Side-chain swaps in an antibody Fv against putative PemK

The target was putative PemK from Actinomycetes, possibly a single domain of it: MIRGAVYRVDLGEARRGHEQRSRRYGLVLSPTDMAWSVATIVPTSTRAQPAVFRPEIELGGVPTRFLVDQLRSIDVRFLHGEPAYFLHREEFEEVEVAVSRYLGL

The starting antibody Fv was: VH: EVKLVESGGGLVQPGGSLKLSCAASGITISGYRMSWVRQTPEKRLEWVAYIRGSGDKKYYPDTVKGRFTISRDNAKNSLYLQMSSLRSEDTAMYYCARDPQTPEGGQGMDVWGAGTTVTVSS VL: DIQMTQSPSSLSASLGGKVTITCKASQDIYKAVAWYQHKPGKGPRLLIQYISRLAPDIPSRFTGSGSGRDYSFSISNLEPEDIAIYYCLQYKYGYTFGGGTQLEIK

This is the structural model for those sequences.
Amino acid sequence: MIRGAVYRVDLGEARRGHEQRSRRYGLVLSPTDMAWSVATIVPTSTRAQPAVFRPEIELGGVPTRFLVDQLRSIDVRFLHGEPAYFLHREEFEEVEVAVSRYLGL
Amino acid sequence: EVKLVESGGGLVQPGGSLKLSCAASGITISGYRMSWVRQTPEKRLEWVAYIRGSGDKKYYPDTVKGRFTISRDNAKNSLYLQMSSLRSEDTAMYYCARDPQTPEGGQGMDVWGAGTTVTVSS
Amino acid sequence: DIQMTQSPSSLSASLGGKVTITCKASQDIYKAVAWYQHKPGKGPRLLIQYISRLAPDIPSRFTGSGSGRDYSFSISNLEPEDIAIYYCLQYKYGYTFGGGTQLEIK
């Protein structure tokens, strides 16, 4: 998994609550060089409420919030395919700053 | 046919200002992020700025930050670059470009204008 | 910052031939590369995104490949209209263009 790339994420695809689907993406923050089965991601949402720790960045022209407050580790098997999007350096820096501030670093 | 047409280039002294315009026709630029890219006399291409489709966020490289302002008027289907504190290094052909992302990692400016020349010289 | 070293800076080839242009990134860019054609008096034209995906209406004689830091772009069956400057672009975290390659056809 590539740090700074946005992947499609299959967290909401479990058979429980199949009644609704929203497109979800995850920005990978974990190091690219690690041979781990787990990646740390910032999940995204187009519907989540705004917050200072939820930077808003357009993905494919769609305003999308990066949910720093929901930072999580997932099995890399739930990150689908090739990277869907790459963030501009400045956009990625906005998310990195938000993560640092949220975590008190 | 889709066209982006830049205007407002010219000769200006160091420290001066210019405002570039980009008019789109055959396509609506509302909803698309847009970029300015310049080509130097040495034929190097350099990204200069981009702006979100709504106009509410703008991004610049350090080389122009604080001196250049990108803006848009979606009702007029137009993009602008206000340049101030111009330096000889800003001499270039300036292009506006549509800058979409596509799913599956596709990125890059897909529609460009023909450019407008800015010369910064004493 | 990511540097893109494009080579050669100029290239001459025969009609119907094949040419290859390379770009080397200062660090891994994970296939986030595009290729552009630029002719005098016009804006750049997007040819290829994400290493090998042709832009709309671009003929398949334009190809791209590579991985890691090393990327290649080729034009087969060269035509007179291929005379141009060609640029790579990396877009991993921001935009960096290669220095360009001037193609001449004899």

The site centered on a target loop, E82 to H88, and the helix after it, R89 to E94. To one side lay a strand carrying E56 and E58, and to the other I2, R3 and T32. The light chain (LC) gathered around F86 and I2, while the heavy chain (HC) met H88 and the glutamates of the strand and helix. Binder residues are marked HC or LC, unmarked residues are the target's, and numbering is sequential along each chain rather than by an antibody scheme.

All structures and outcomes here are model predictions, and experiments might disagree. Each design was made from the best one so far, called the reference, and compared with it.

The first swap was HC R52->N in CDR-H2. The arginine had formed salt bridges with E56 and E58 and a hydrogen bond to the E56 backbone. Predicted affinity rose, and this design became the reference. The asparagine rested against E58, and HC S54 gained hydrogen bonds to that glutamate. The shorter residue may have let the loop settle around E58, outweighing the lost salt bridges.

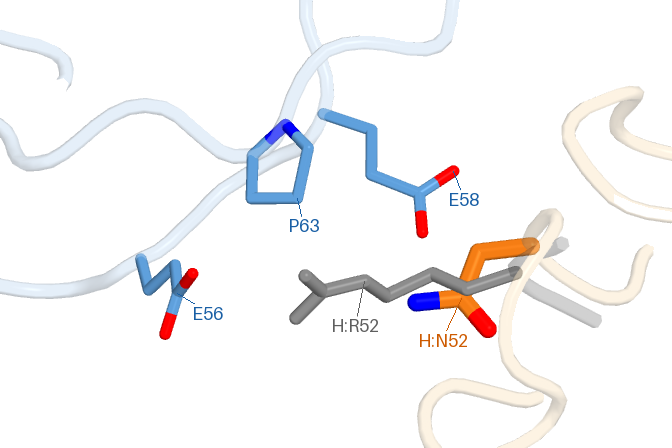
HC R52->N near target E56, E58 and P63, with the old side chain gray, the new one orange and target residues blue. Here and below, any dashes link polar atoms that lie close in one sampled model; the text counts only contacts that most of the models share.

LC Y30->F + LC Y91->G changed a tyrosine lying against I2 and T32 and another lying against F86. The design was far less likely to bind, by the model, which could not place it reliably. Removing a whole ring beside F86 seems more disruptive than removing a hydroxyl, but neither swap was tested alone.

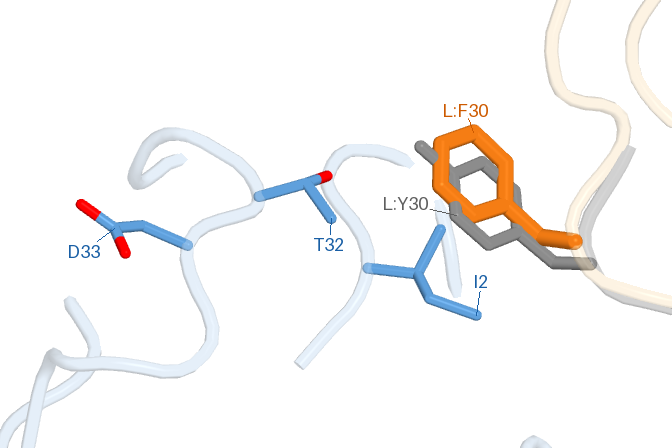
LC Y30->F beside target I2, T32 and D33.

Next came HC G31->L + HC Y50->R + LC Y91->V. The glycine had grazed G61, the HC tyrosine had pressed against H88 and hydrogen-bonded to E91, and the LC tyrosine had contacted F86. Predicted binding was much weaker, with no dependable binding geometry. This design shared the loss of LC Y91 with the previous one, which casts suspicion on that change without isolating it.

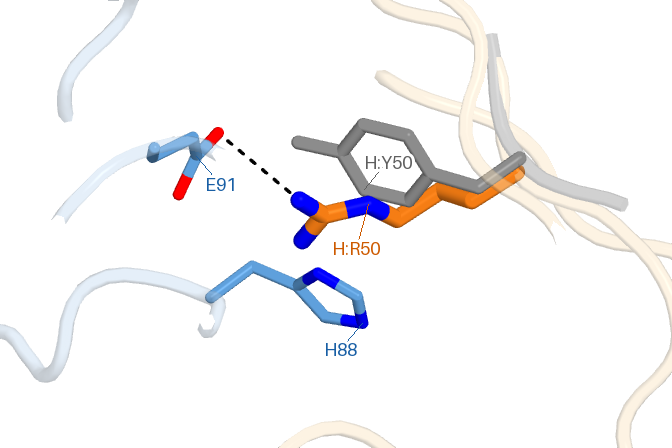
HC Y50->R with target H88 and E91.

LC Y95->N replaced a CDR-L3 tyrosine that only brushed H88. Predicted affinity held about level, and the reference was kept. The asparagine made no lasting contact, while HC Y59 came against H88 and HC K57 lost a hydrogen bond to the E56 backbone. The original ring apparently contributed little.

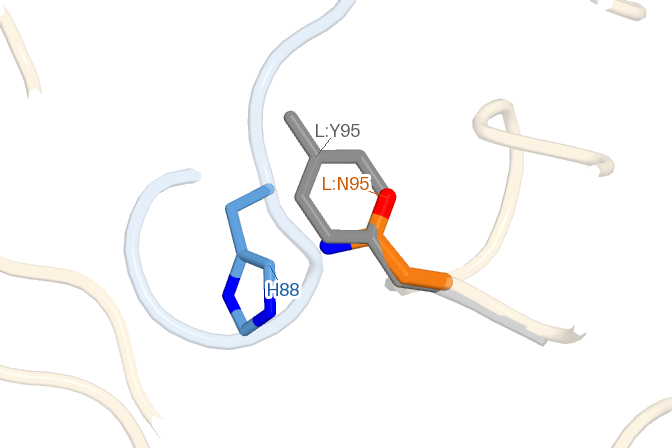
LC Y95->N next to target H88.

In CDR-H3, HC P103->L replaced a proline in light contact with A84 and Y85. The modelled interaction got weaker. The leucine did lie against Y85, so the contacts do not explain the decline. Proline restricts the backbone, and its value may have been in holding the loop's shape.

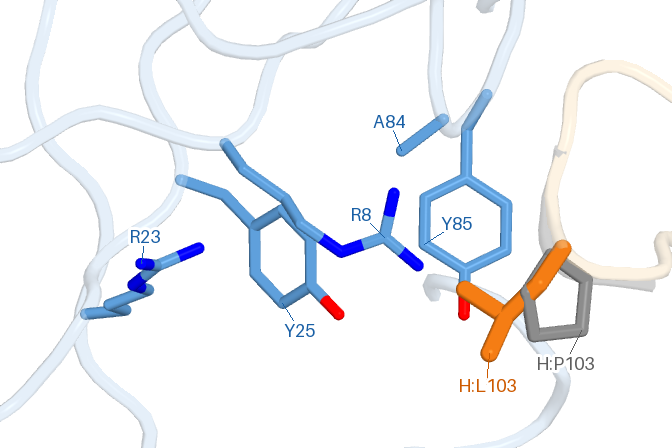
HC P103->L among target R8, R23, Y25, A84 and Y85.

HC Y59->P took out a tyrosine that lay along E90 and E91 on the helix. This came out far behind in the prediction, and no trustworthy complex emerged. Proline could not cover the same surface and, lacking a backbone NH, may also have disturbed the antibody's own strand.

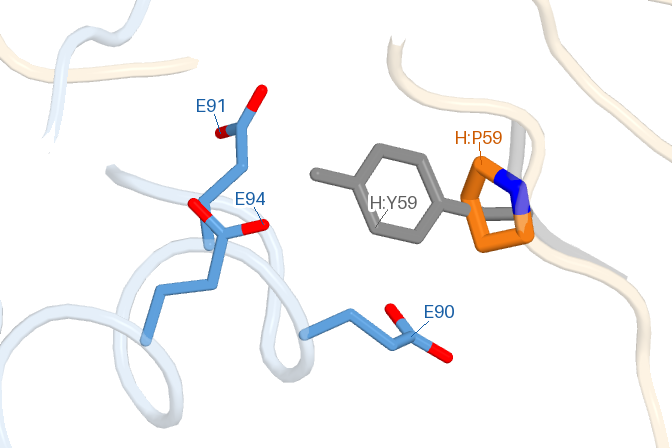
HC Y59->P near target E90, E91 and E94, with the variant overlaid on the earlier design's pose.

HC N52->R + LC K92->G replaced the asparagine resting on E58 and a lysine that touched I2 and F86 and hydrogen-bonded to the R3 backbone. Predicted affinity fell. The arginine recovered its salt bridges with E56 and E58, but HC S54 lost its bonds to E58, and the glycine only skimmed F86 and L87. Reversing the first swap probably cost something, and emptying the space between I2 and F86 may have as well.

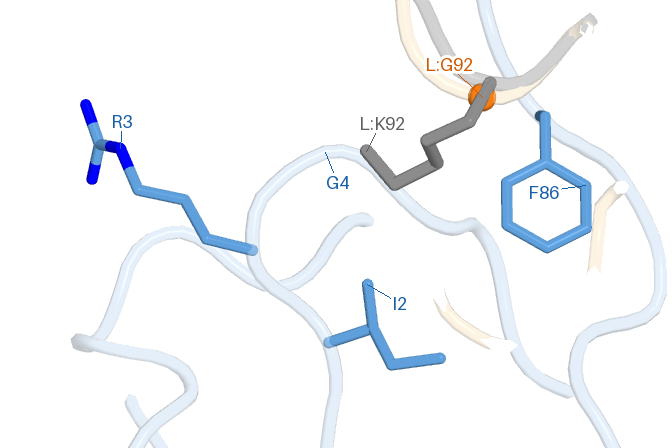
LC K92->G with target I2, R3, G4 and F86.

HC Q107->W exchanged a CDR-H3 glutamine that had hydrogen-bonded to the F86 backbone. The modelled interaction became far weaker. The tryptophan lay against F86, L87 and H88, so it did not lack contact. Its large, rigid ring may have been too bulky for this central position, straining the fit around it.

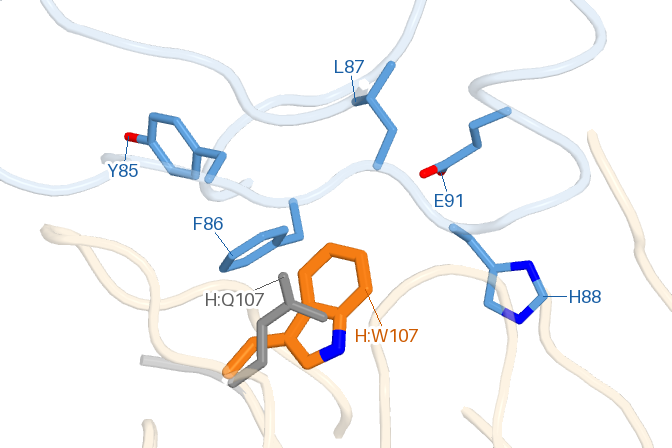
HC Q107->W against target Y85, F86, L87, H88 and E91.

LC Y30->K put lysine where the CDR-L1 tyrosine had covered I2 and T32. By the model, binding was much less likely, and the antibody found no convincing placement. A flexible, positively charged side chain was probably a poor partner for the hydrophobic I2, with R3 nearby in the sequence.

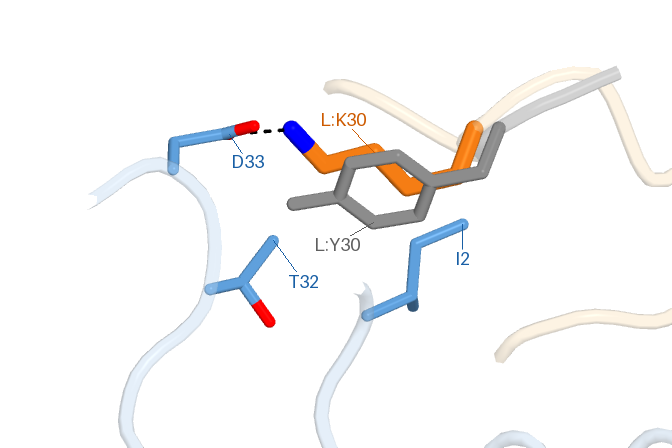
LC Y30->K beside target I2, T32 and D33.

HC Y50->S + LC Y95->F altered the tyrosine that contacted H88 and E91 and the one at the fringe of H88. Predicted binding was essentially unchanged, so the reference stayed. Neither new residue held a steady contact, and HC Q101 lost its bond to the F86 backbone. However, HC Y59 now lay against H88 and hydrogen-bonded to E91, apparently taking over the work of HC Y50.

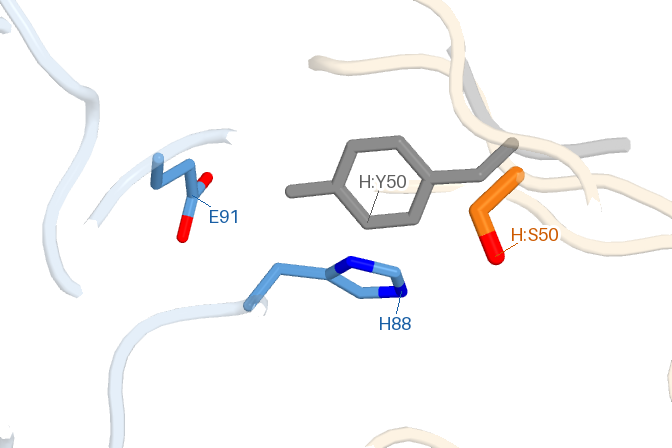
HC Y50->S with target H88 and E91.

LC Y30->I again replaced the ring over I2 and T32. The design came out about even in the prediction and was not carried forward. Isoleucine kept the I2 contact but not T32. LC K92 lost its bond to the R3 backbone, while LC Y93 gained contacts with R89 and E93. Set beside the lysine result, this suggests that hydrophobic cover for I2 mattered more than an aromatic ring.

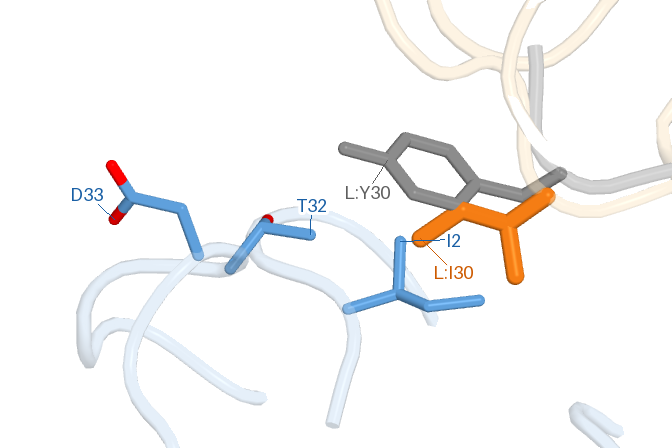
LC Y30->I near target I2, T32 and D33.

HC G53->S + HC E104->D changed a glycine whose backbone bonded to E58 and a glutamate that formed a salt bridge with R8. Predicted binding was stronger, and both swaps entered the reference. The serine kept the backbone bond and added a side-chain hydrogen bond to E58. The shorter aspartate only grazed R8, P83 and A84, but HC P103 gained a backbone hydrogen bond to R8 and closer contact with Y85. Either the new hydroxyl or a better-seated CDR-H3 could account for the gain.

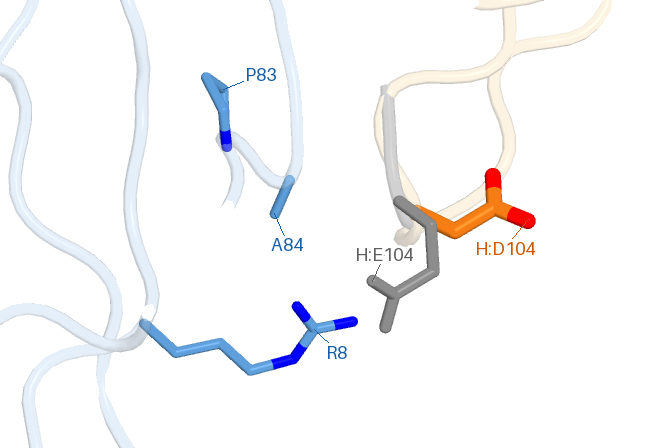
HC E104->D with target R8, P83 and A84.

HC N52->R + LC Y30->E replaced the asparagine at E58 and the tyrosine at I2 and T32. This design fell behind in the prediction. The arginine touched E58 and bonded to the E56 backbone without forming salt bridges, and HC S54 lost its backbone bond to E58. The glutamate reached I2 but not T32. Both the returning arginine and a charge beside I2 were plausible costs, and the design could not separate them.

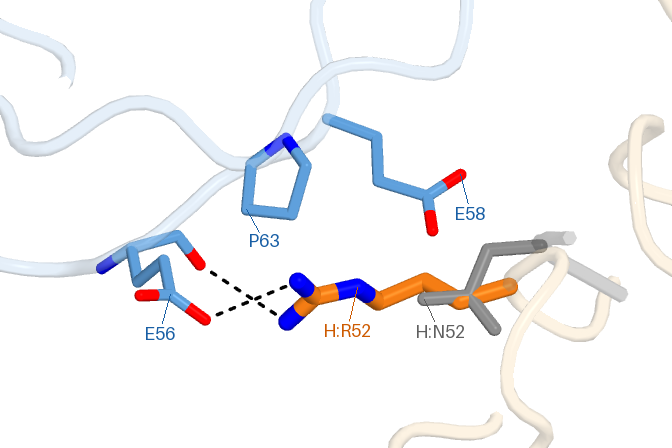
HC N52->R near target E56, E58 and P63.

LC K92->Y swapped the CDR-L3 lysine, which at this stage touched F86 and bonded to the R3 backbone. The modelled interaction strengthened, making this the reference. The tyrosine kept the R3 bond and lay against both I2 and F86, while LC Y93 gained a hydrogen bond to E93. A broad ring probably filled the space between these hydrophobic residues better than a flexible, charged chain.

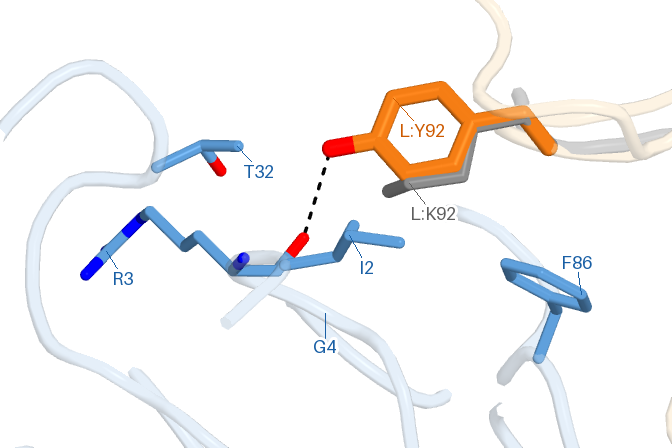
LC K92->Y among target I2, R3, G4, T32 and F86.

HC I29->F + HC P100->I + HC Q107->L changed two residues with no steady target contact and the glutamine, which by now only brushed F86. The design was more likely to bind, by the model, and all three swaps were kept. The leucine sat against F86, while the other two still made no steady contact. HC R33 gained a salt bridge with E91, HC Y59 reached H88 and HC Q101 reached L59, although HC N52 and HC S54 lost contacts with E58 and HC G105 lost one with P83. Leucine was the most direct explanation, but the other swaps may have reshaped the loops.

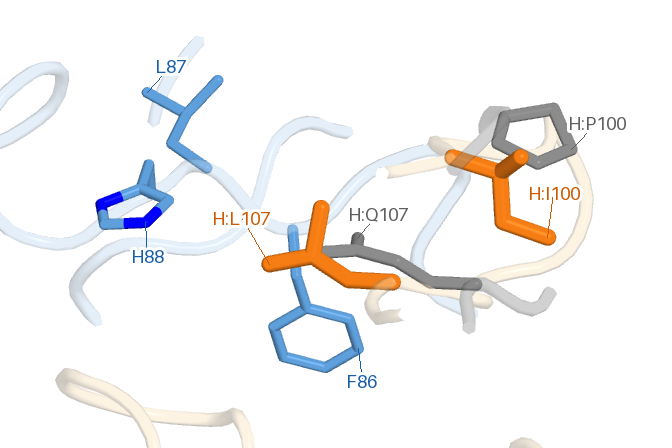
HC Q107->L and HC P100->I with target F86, L87 and H88.

HC Y50->E replaced the tyrosine lying against H88. Predicted affinity dropped. The glutamate touched and hydrogen-bonded to H88, and HC R33 gained contacts with E58 and H88, but HC Y59 left H88 and HC Q101 left L59. Serine had been tolerated here in an earlier paired swap, so the likelier problem was a negative charge near E91 rather than the missing ring alone.

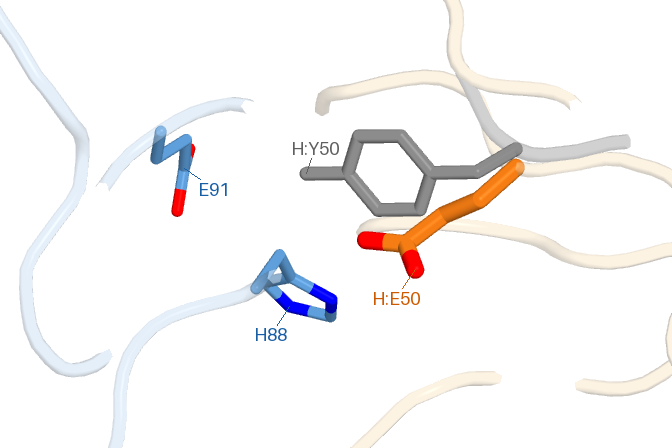
HC Y50->E beside target H88 and E91.

HC L107->Q put glutamine back in place of the leucine against F86. Predicted binding weakened. The glutamine made only glancing contact with F86, and the contacts of HC Y50 with H88, HC Q101 with L59 and HC D104 with A84 were lost, though those of HC N52 with E58 and HC G105 with P83 returned. This isolated the leucine as a contributor. Together with the tryptophan result, it suggested that the position suits a hydrophobic side chain of moderate size.

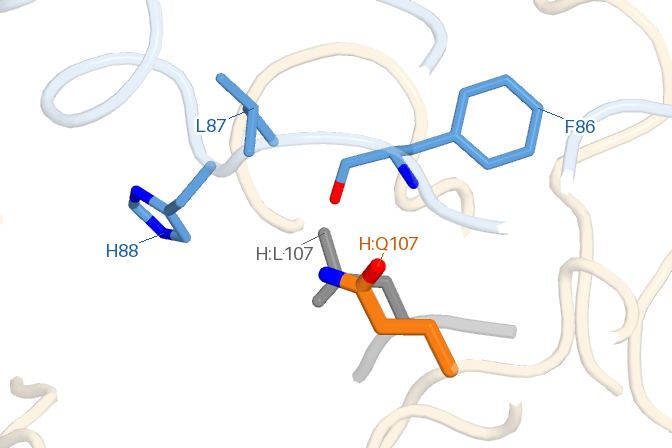
HC L107->Q next to target F86, L87 and H88.

The best design overall carried HC I29->F + HC R52->N + HC G53->S + HC P100->I + HC E104->D + HC Q107->L + LC K92->Y. It came out far ahead of the start in the prediction, with a confidently modelled interface. Its sequence was: VH: EVKLVESGGGLVQPGGSLKLSCAASGITFSGYRMSWVRQTPEKRLEWVAYINSSGDKKYYPDTVKGRFTISRDNAKNSLYLQMSSLRSEDTAMYYCARDIQTPDGGLGMDVWGAGTTVTVSS VL: DIQMTQSPSSLSASLGGKVTITCKASQDIYKAVAWYQHKPGKGPRLLIQYISRLAPDIPSRFTGSGSGRDYSFSISNLEPEDIAIYYCLQYYYGYTFGGGTQLEIK

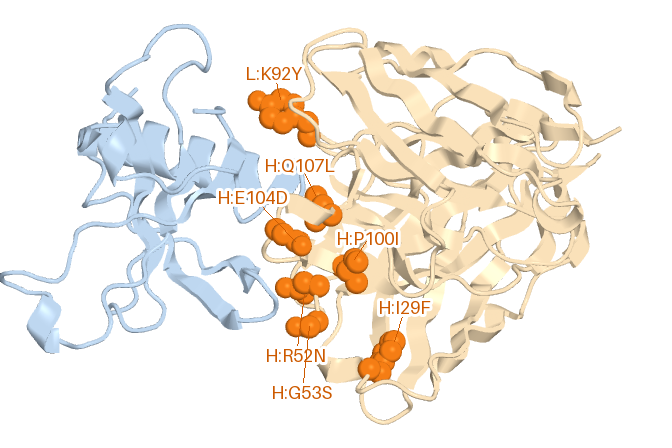
The whole final complex, with the target pale blue, the binder pale orange and side chains that differ from the start as orange spheres.

Above all, the predictions favored hydrophobic cover for F86 and I2. That meant leucine at HC 107, tyrosine at LC 92, and tyrosine or isoleucine at LC 30. LC A32, LC Y50 and LC Y91 completed the surroundings of F86, and LC Y91 looked worth keeping, though it was never changed alone. At H88 and the helix, HC Y59 appeared important, whereas HC 50 and LC 95 accepted some neutral replacements. At E58, the predictions preferred small polar residues, asparagine at HC 52 and perhaps serine at HC 53. In CDR-H3, they favored keeping HC P103 in a loop that hydrogen-bonded to the target backbone.

The predictions argued against tryptophan at HC 107, lysine at LC 30, glutamate at HC 50, proline at HC 59 and arginine at HC 52. Salt bridges remained at E82, R89, E91 and E94, but two of the predicted gains came as others were given up. On this acidic site, the model appeared to reward a close fit more than additional charge pairs.